# Fitting a minibinder to a phospholipid transport protein

A binder at this site has to satisfy two kinds of chemistry at once. The target, a phospholipid transport system substrate-binding protein from Dongia, presents greasy and aromatic side chains among arginines, glutamates and glutamines. Covering a nonpolar surface frees water, but covering a polar group is costly unless it finds a new partner.

Target sequence: MISRRTLLGSLAVAGAGMVLGPRRVLADAGVEATARITAFYDALLECMRNGAELGFDGRYRIIQPVLNDTFDVATMCRISVGPDWTAMSGEDKGAVLQTFDRYIVTTYAARFRSYSNQKFEIGAVKSAGEDRVLVETKLVRSNGEPVELNYLFRLNENAWRVIDIYLAGSISQMAQLRAEFAQSLRQGGATALVAQLEQKIQDLKKEA

Starting binder, 75 residues: MMFVFMLIIYVLINNDDPELHKEIIKILKKYNKKFEEAGGFDEEIKKEFAEELYRFFKKNGLEEFEKEIEKYLKQ

The two are predicted to dock like this:
């Protein structure tokens, strides 16, 4: 698990006092990002192991705070909306963000409700550009091939939080979601997008 | 696509059929490669991905998930 900090082997910053080099920034990012993903996965596993006992509302209560601490939901929402975001009124931005946040938490609460000895392995942390790191993880099952779930973190307001998830290596959730939202936005703007997300929330709750 | 991603994860978490898992992982690897070769997101590849997921869910009798993808494709 922890070995992914091997990218931190440079001795170039030793003795520099107040100077923070790129390797110290990466080390700090890696520690924080790994801690956030660990807490997030621990909450998911709790919901999976105790899913029926907790019920949807119980799982929602466990997931909501840790998801909001781990994911930069406001940034993900803005990225998913795309260029239309800047043209939205403050009221529309608020409605879209509130509904998007509920949609994401609802999705995890509805889907992570049973357990059959899955585990999550947290692996390497890699630089992904300025103020960005990628945390590589795997969903592991005892009788199947692991599935890569890689988390793109960004530093914002002195905290590292997730802004994208890559499935199977390179399949970006945010790019996919942006394309989906573009249709609703073209058809009826923020109101249509909110209605779409509310419908998805209701459908998910029926499954839970 | 986030809800489609979570459908895939849900299948992997909540279904013990190894042949079903092999099939969906094969689909994921195929489209991972297609997106990599395109340099990232591509609308035509996204449509192909969604259509293949639709067929996967239909073939495997996962009607709830089939209907969810169908709604997405009809947007």
């Amino acid at each position: 698990m922890i070995s992914r900090r091997t990218l931190l082997g440079s001795l170039a910053v030793a003795g520099a006092g107040m100077v923070l080099g790129p390797r110290r920034v990466l080390a700090d990012a890696g520690v924080e990002a790994t801690a956030r993903i660990t807490a997030f996965y621990d909450a998911l596993l709790e919901c999976m192991r105790n899913g029926a006992e907790l019920g949807f509302d119980g799982r929602y209560r466990i997931i909501q705070p840790v998801l909001n601490d781990t994911f930069d939901v406001a940034t993900m929402c803005r990225i998913s909306v795309g260029p239309d975001w800047t043209a939205m009124s403050g009221e529309d931005k608020g409605a879209v963000l509130q509904t998007f946040d509920r949609y994401i938490v609802t999705t995890y609460a509805a889907r992570f409700r049973s357990y059959s000895n899955q585990k999550f392995e947290i692996g390497a942390v890699k630089s992904a550009g300025e103020d960005r790191v990628l945390v590589e993880t795997k969903l592991v099952r005892s009788n199947g091939e692991p599935v890569e779930l890689n988390y793109l973190f960004r530093l914002n307001e002195n905290a590292w939080r997730v802004i994208d998830i890559y499935l199977a290596g390179s399949i970006s959730q945010m790019a996919q979601l942006r394309a989906e939202f573009a249709q609703s936005l073209r058809q009826g703007g923020a109101t249509a997008l909110v209605a779409q997300l509310e419908q998805k929330i209701q459908d998910l709750k029926k499954e839970a | 696509m986030m809800f489609v991603f979570m459908l895939i994860i849900y299948v992997l978490i909540n279904n013990d059929d190894p042949e079903l898992h092999k099939e969906i992982i094969k689909i994921l690897k195929k489209y991972n490669k297609k997106f990599e070769e395109a340099g990232g997101f591509d609308e035509e590849i996204k449509k192909e991905f969604a259509e293949e997921l639709y067929r996967f869910f239909k073939k495997n009798g996962l009607e709830e998930f089939e209907k969810e993808i169908e709604k997405y494709l009809k947007q």

All structures and binding effects here are computed, and only experiments could confirm them. Each round tests replacements on the template, the best design so far. Residues numbered above 100 belong to the target, as does M48; all others are the binder's.

## Round 1: E68→D

Q: E68, in the binder's fourth helix, forms a salt bridge with target R111 but lies near the like-charged E207. What does a shorter acid do?

A: The variant is superior by the score and becomes the template. D68 keeps no consistent contact, while M2 gains Y103, E180 and F181. Relief from repulsion may contribute, though the position's own contacts do not settle the cause.

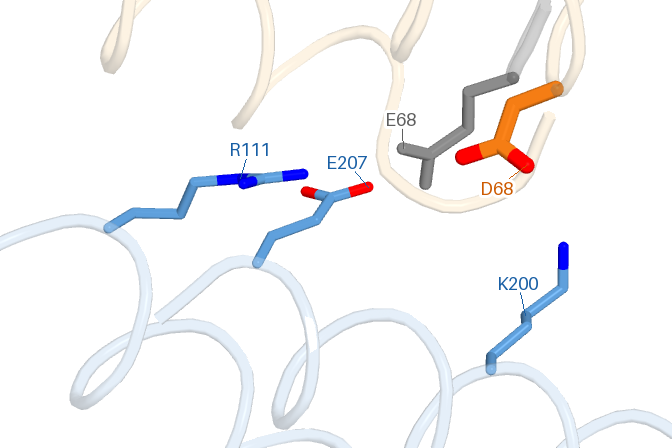
E68→D near R111, K200 and E207, with the old side chain gray, the new one orange and target residues blue. In every panel, a dashed line is a polar contact in that particular model; only those that persist from model to model count as bonds in the text.

## Round 2: F3→N/Q75→N

Q: F3, in the opening loop, lies against target Y103, I104, T107, Q173 and L177, and the terminal Q75 hydrogen-bonds to Q183. Can asparagine serve at both?

A: The pair is predicted to impair binding. The binder repositions, N3 makes only a backbone hydrogen bond to Y103, and N75 hardly reaches the target. A small amide is probably a poor substitute for a ring on this largely nonpolar patch.

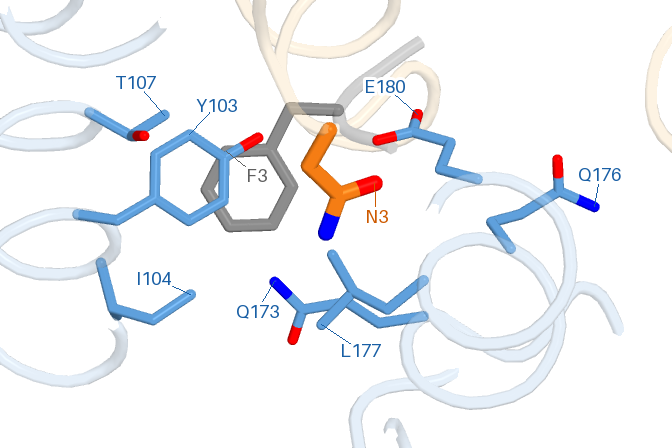
F3→N with target Y103, I104, T107, Q173 and L177.

## Round 3: L12→V/Y31→M

Q: L12, in the first helix, touches target L139 and V147 and bonds to R141 through its backbone. Y31, in the second, grazes I171. How do smaller side chains fare?

A: By the score, they are far inferior. V12 retains R141 and V147 but loses L139, and M31 finds no lasting partner. Valine's shorter reach and weaker helix preference may both matter, although neither replacement is tested alone.

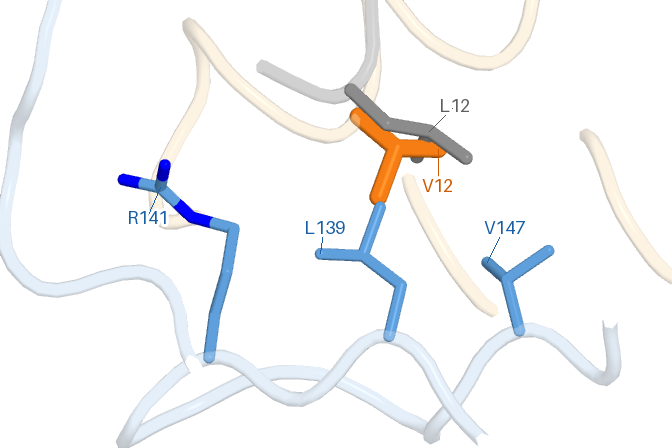
L12→V with target L139, R141 and V147.

## Round 4: F5→E/F35→A

Q: F5, in the first helix, rests among target L149, I165, L167 and Q173, while F35, in the second, meets I171. What happens without these rings?

A: Predicted binding is severely impaired, and the binder cannot be placed reliably. Putting a carboxylate among leucines and isoleucines is likely expensive, and alanine removes further nonpolar surface.

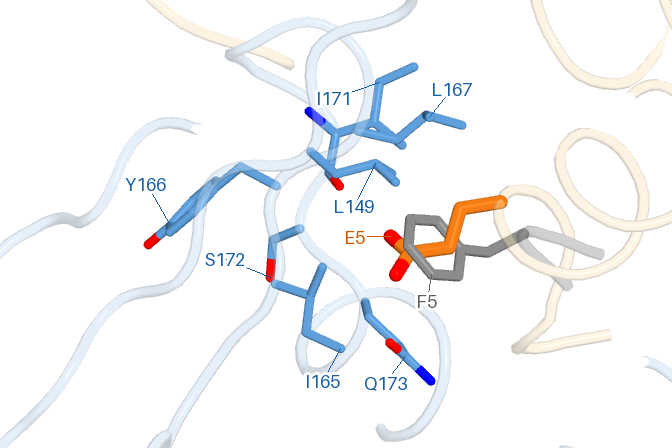
F5→E with target L149, I165, L167 and Q173.

## Round 5: L28→A/K46→R

Q: L28, in the second helix, contacts target L167. K46, in the third, hydrogen-bonds to Q176 and forms a salt bridge with E180. Will alanine and arginine do?

A: This design is inferior by the score. In an altered pose, A28 touches I171 and R46 only brushes Q183. Keeping the positive charge does not preserve lysine's partners here, though shrinking L28 could also drive the movement.

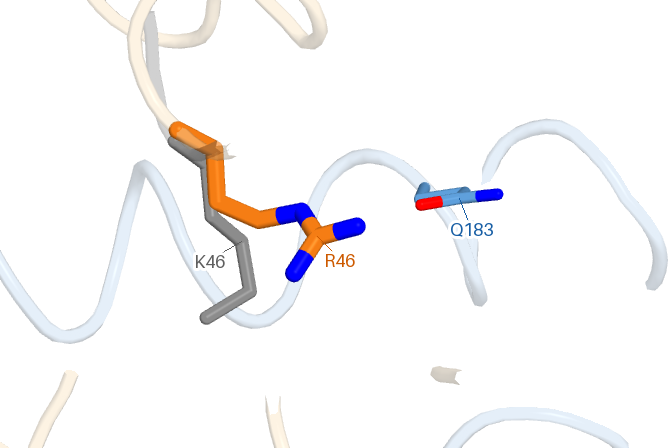
K46→R near target Q183, with the old binder laid onto the new pose.

## Round 6: N32→W/F49→L

Q: N32, in the second helix, hydrogen-bonds to the backbone of target A168 and S170. F49, in the third, leans on I171. What comes of enlarging one and shrinking the other?

A: The prediction is impaired binding. The binder settles differently, with W32 against I171 and Q176 and L49 out of regular contact. Tryptophan's bulk seems not to repay the lost hydrogen bonds to the target loop.

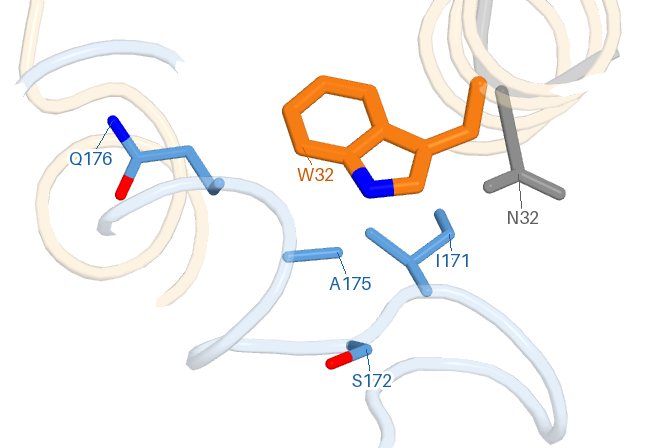
N32→W with target I171 and Q176, the old binder laid onto the new pose.

## Round 7: M1→Q/F3→L

Q: M1 makes a backbone hydrogen bond to target E180, and F3 covers the patch around Y103 and L177. How do glutamine and leucine compare?

A: They score as far inferior. Q1 bonds to K200 through the backbone, and L3 keeps only L177. Being greasy may not suffice at position 3, where a broad ring spans more of the target.

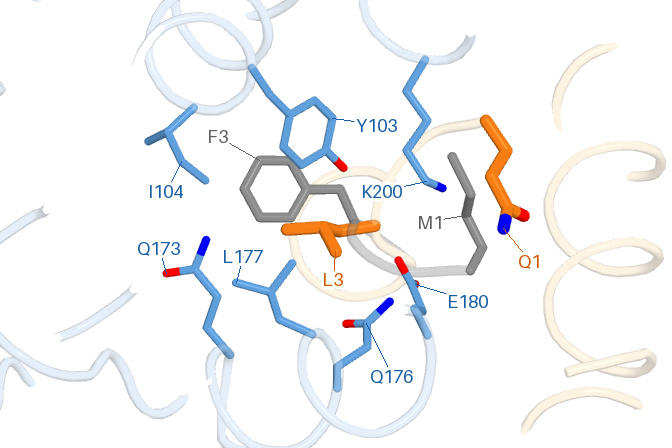
F3→L and M1→Q with target Y103, L177, E180 and K200.

## Round 8: M1→K/N32→S

Q: M1 bonds to target E180, and N32 holds the loop from A168 to I171. What do a positive terminal residue and a smaller polar one bring?

A: Together they are predicted to improve binding greatly, and both enter the template. S32 preserves the hydrogen bonds to the A168 and S170 backbone. K1 only skims Q196 and K200, but F3 gains E180, F181 and Q196 as M2 gives up contacts. Serine may fit the loop more easily, or the rearranged terminus may be responsible; the two cannot be separated.

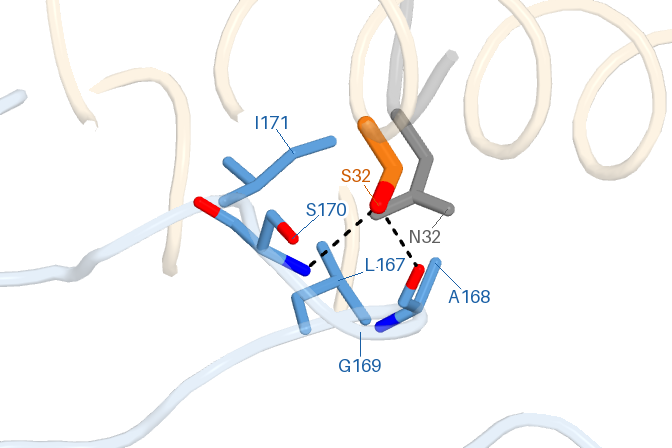
N32→S beside the target loop containing A168, S170 and I171.

## Round 9: I25→Q/F49→M

Q: I25, in the second helix, sits against target E145 and V147, and F49 now touches I171 and Q176. Do more flexible side chains suit these spots?

A: A large impairment of binding is predicted. Q25 hydrogen-bonds to the E145 backbone but leaves V147, and M49 keeps only I171. The new bond apparently fails to offset the lost packing.

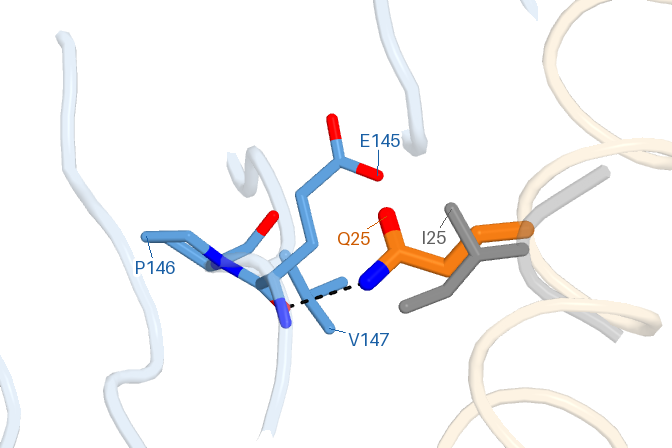
I25→Q with target E145, P146 and V147.

## Round 10: F3→N/K46→D

Q: F3 now nestles among target Y103, L177, F181 and L197, while K46 still pairs with E180. What follows from an amide at one and a charge reversal at the other?

A: The result is far inferior by the score, with no trustworthy binding arrangement. Asparagine presumably leaves the nonpolar pocket underfilled, and aspartate would face E180 with a like charge.

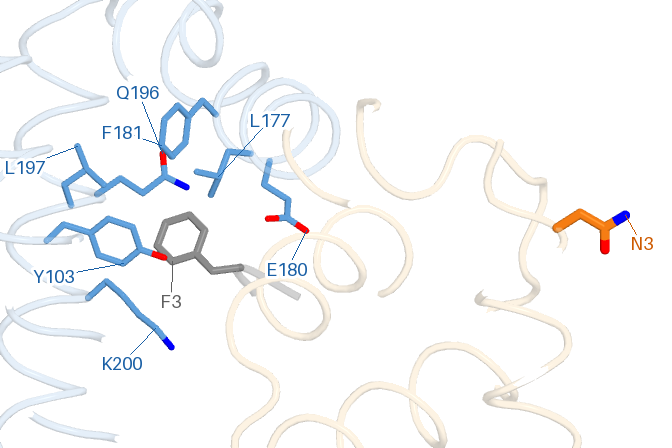
F3→N with target Y103, L177, F181 and L197, the variant laid onto the earlier design's pose.

## Round 11: H21→K

Q: H21, in the second helix, lies against target R141. Can lysine take its place?

A: This replacement alone is predicted to impair binding sharply, leaving the complex uncertain. A mostly neutral histidine ring can rest against arginine, whereas lysine probably repels it.

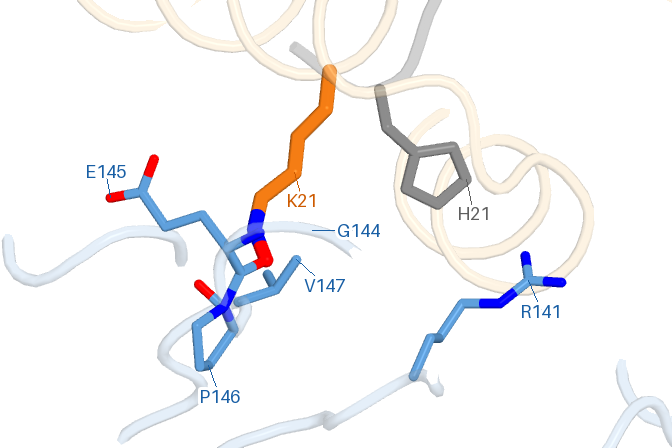
H21→K with target R141, G144, E145 and V147.

## Round 12: D17→P/Q75→M

Q: D17, in the loop after the first helix, lightly touches target N143, and Q75 meets Q183. How much do these peripheral positions matter?

A: The score marks the variant as far inferior, and no dependable pose emerges. Such sparse contacts do not explain this, although proline might distort the turn between the helices.

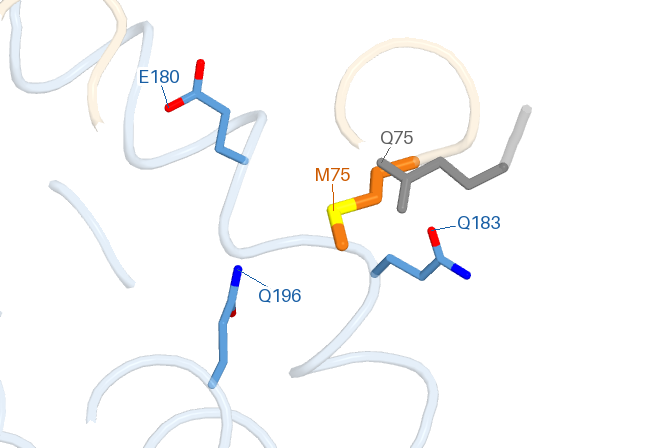
Q75→M near target E180, Q183 and Q196, the variant laid onto the earlier design's pose.

## Round 13: D17→L/L28→M

Q: D17 sits at the edge of target N143, and L28 now contacts both L167 and I171. What do leucine and methionine offer?

A: Binding is predicted to be much impaired. L17 has no regular partner, M28 loses L167, and neighboring D16 loses its salt bridge to R141. As in round 12, removing D17 may unsettle the loop, but the second replacement could also be responsible.

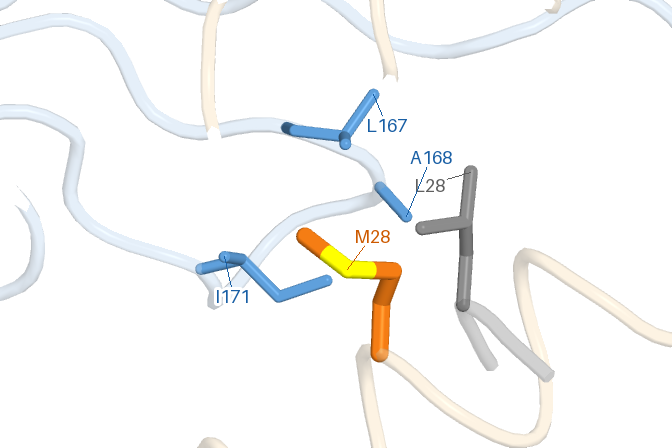
L28→M with target L167, A168 and I171.

## Round 14: N15→F/L28→K

Q: N15, just past the first helix, has slight contact with target R141, while L28 covers L167 and I171. How do a ring and a charge behave here?

A: The combination is far inferior by the score, and its placement is unreliable. Lysine probably suits those nonpolar neighbors poorly, and phenylalanine may disturb the binder's turn.

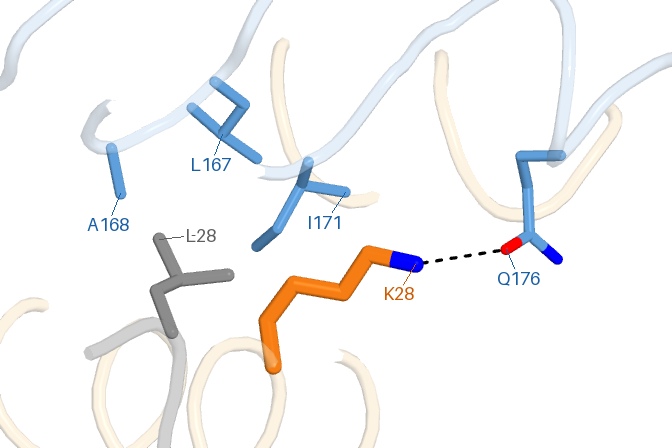
L28→K with target L167, A168, I171 and Q176.

## Round 15: Y31→W

Q: Y31 makes only glancing contact with target I171. Does a larger ring change things?

A: Tryptophan is predicted to impair binding. It gets no firmer hold on I171. F35 gains that residue, but F41 loses A179 and K46 loses its hydrogen bond to Q176, suggesting an indirect effect on how the helices sit.

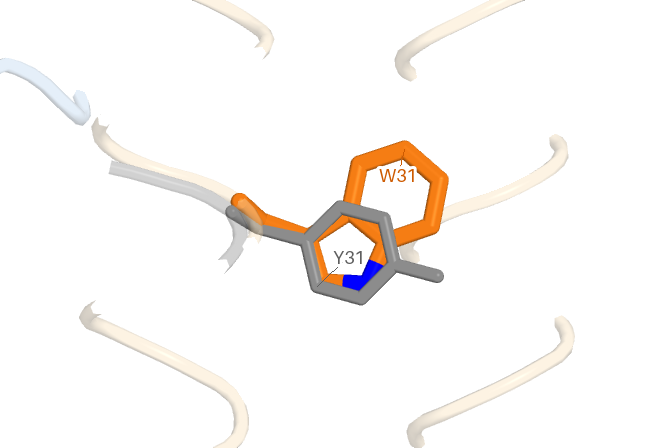
Y31→W, with no target residue close enough to be drawn.

## Round 16: E36→F/Y72→F

Q: E36, in the second helix, just reaches target S170, and Y72, in the fourth, rests on E180. What does phenylalanine do at each?

A: The design comes out inferior by the score. F36 remains marginal, and F72 adds A179, but K46 loses its Q176 hydrogen bond and its packing against E180. Extra nonpolar character seems to buy little along this polar edge.

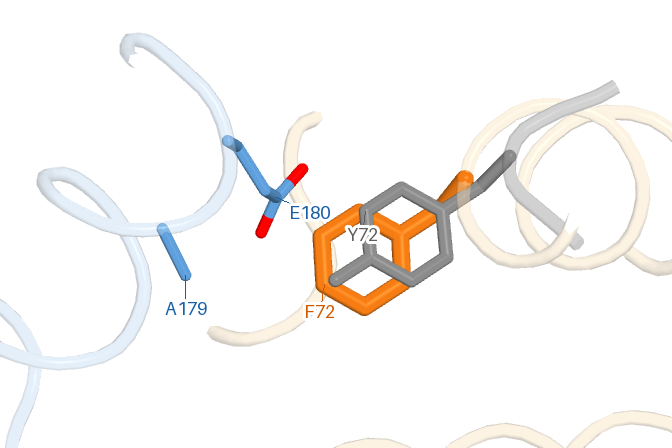
Y72→F with target A179 and E180.

## Round 17: I13→M/D68→E

Q: I13, in the first helix, contacts target F112, Q118 and L139, and D68 now forms a salt bridge with K200. What happens when both are lengthened?

A: The pair is predicted to improve binding and is carried forward. M13 reaches target M48 while keeping F112, L139 and the backbone bonds to Q118 and R141. E68, restored to its starting identity, retains K200. Methionine's reach is a plausible but unisolated cause, and the better acid at 68 may depend on its surroundings.

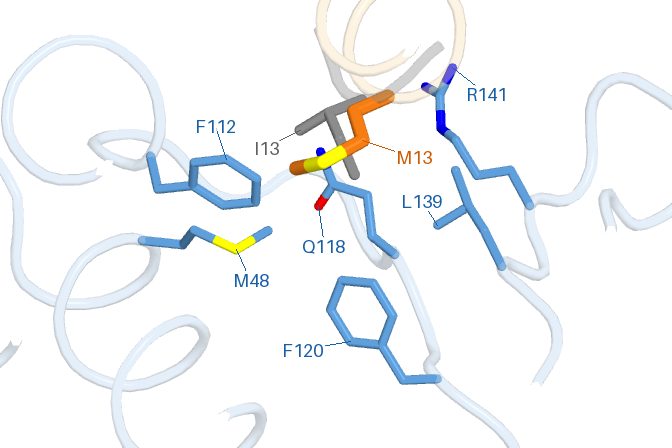
I13→M with target M48, F112, Q118, L139 and R141.

## Round 18: F5→Q/P18→E

Q: F5 spans target I165, L167, I171, S172, Q173 and Q176, while P18, opening the second helix, brushes N143. Can polar residues stand in?

A: By the score, this variant is far inferior. Q5 retains only L167 and Q173, E18 stays peripheral, and K1 loses its contacts with D203, L204 and E207. Taken with round 4, this suggests that position 5 needs nonpolar bulk, though both tests include a second replacement.

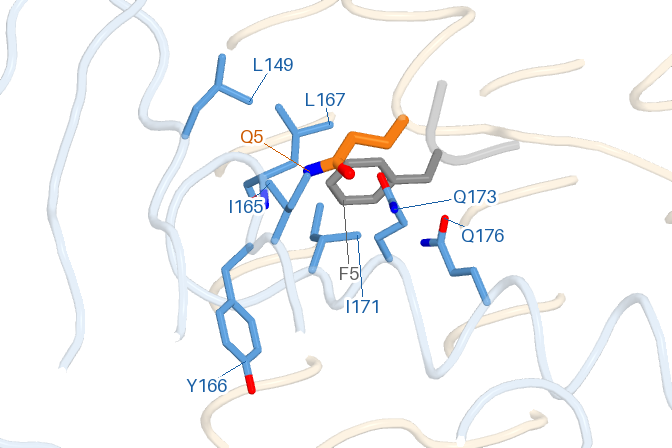
F5→Q with target I165, L167, I171, Q173 and Q176.

## What this target wants

The best design comes from round 17 and differs from the start by M1→K/I13→M/N32→S. It is far superior by the score, and its interface is predicted with confidence.

Final binder: KMFVFMLIIYVLMNNDDPELHKEIIKILKKYSKKFEEAGGFDEEIKKEFAEELYRFFKKNGLEEFEKEIEKYLKQ

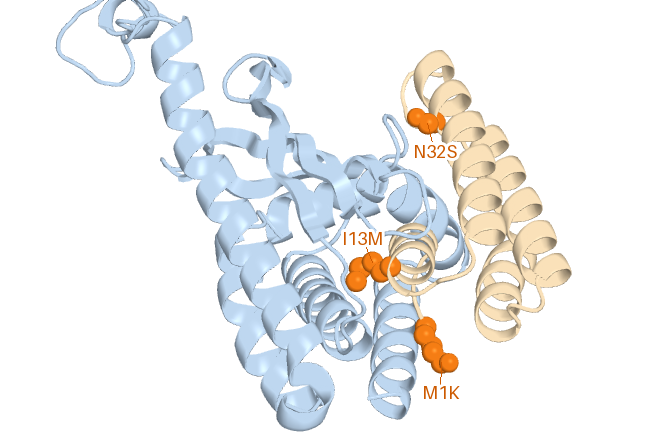
The final complex, with the target pale blue, the binder pale orange and side chains that differ from the start shown as orange spheres.

The predictions favor a nonpolar center. Keep aromatic rings at binder position 3, against target Y103, L177, F181 and L197, and at position 5, against I165, L167 and I171. Around them, L12 and I25 cover V147, M13 reaches target M48 and F112, and L28 and F49 enclose I171. Since most replacements come in pairs, these individual preferences are inferences.

At the rim, the models favor closely matched polar partners: a small hydrogen-bonding serine at 32 for the A168–S170 backbone, histidine at 21, K46 for Q176 and E180, and an acid at 68 for K200. In the final model, K1 also pairs with E207 and D16 with R141.

The predictions argue against polar or smaller side chains in the nonpolar center, lysine at 21 beside R141, and extra bulk at 31 or 32. They also counsel care with the binder's loop from N15 to D17, where every variant tested is far inferior by the score.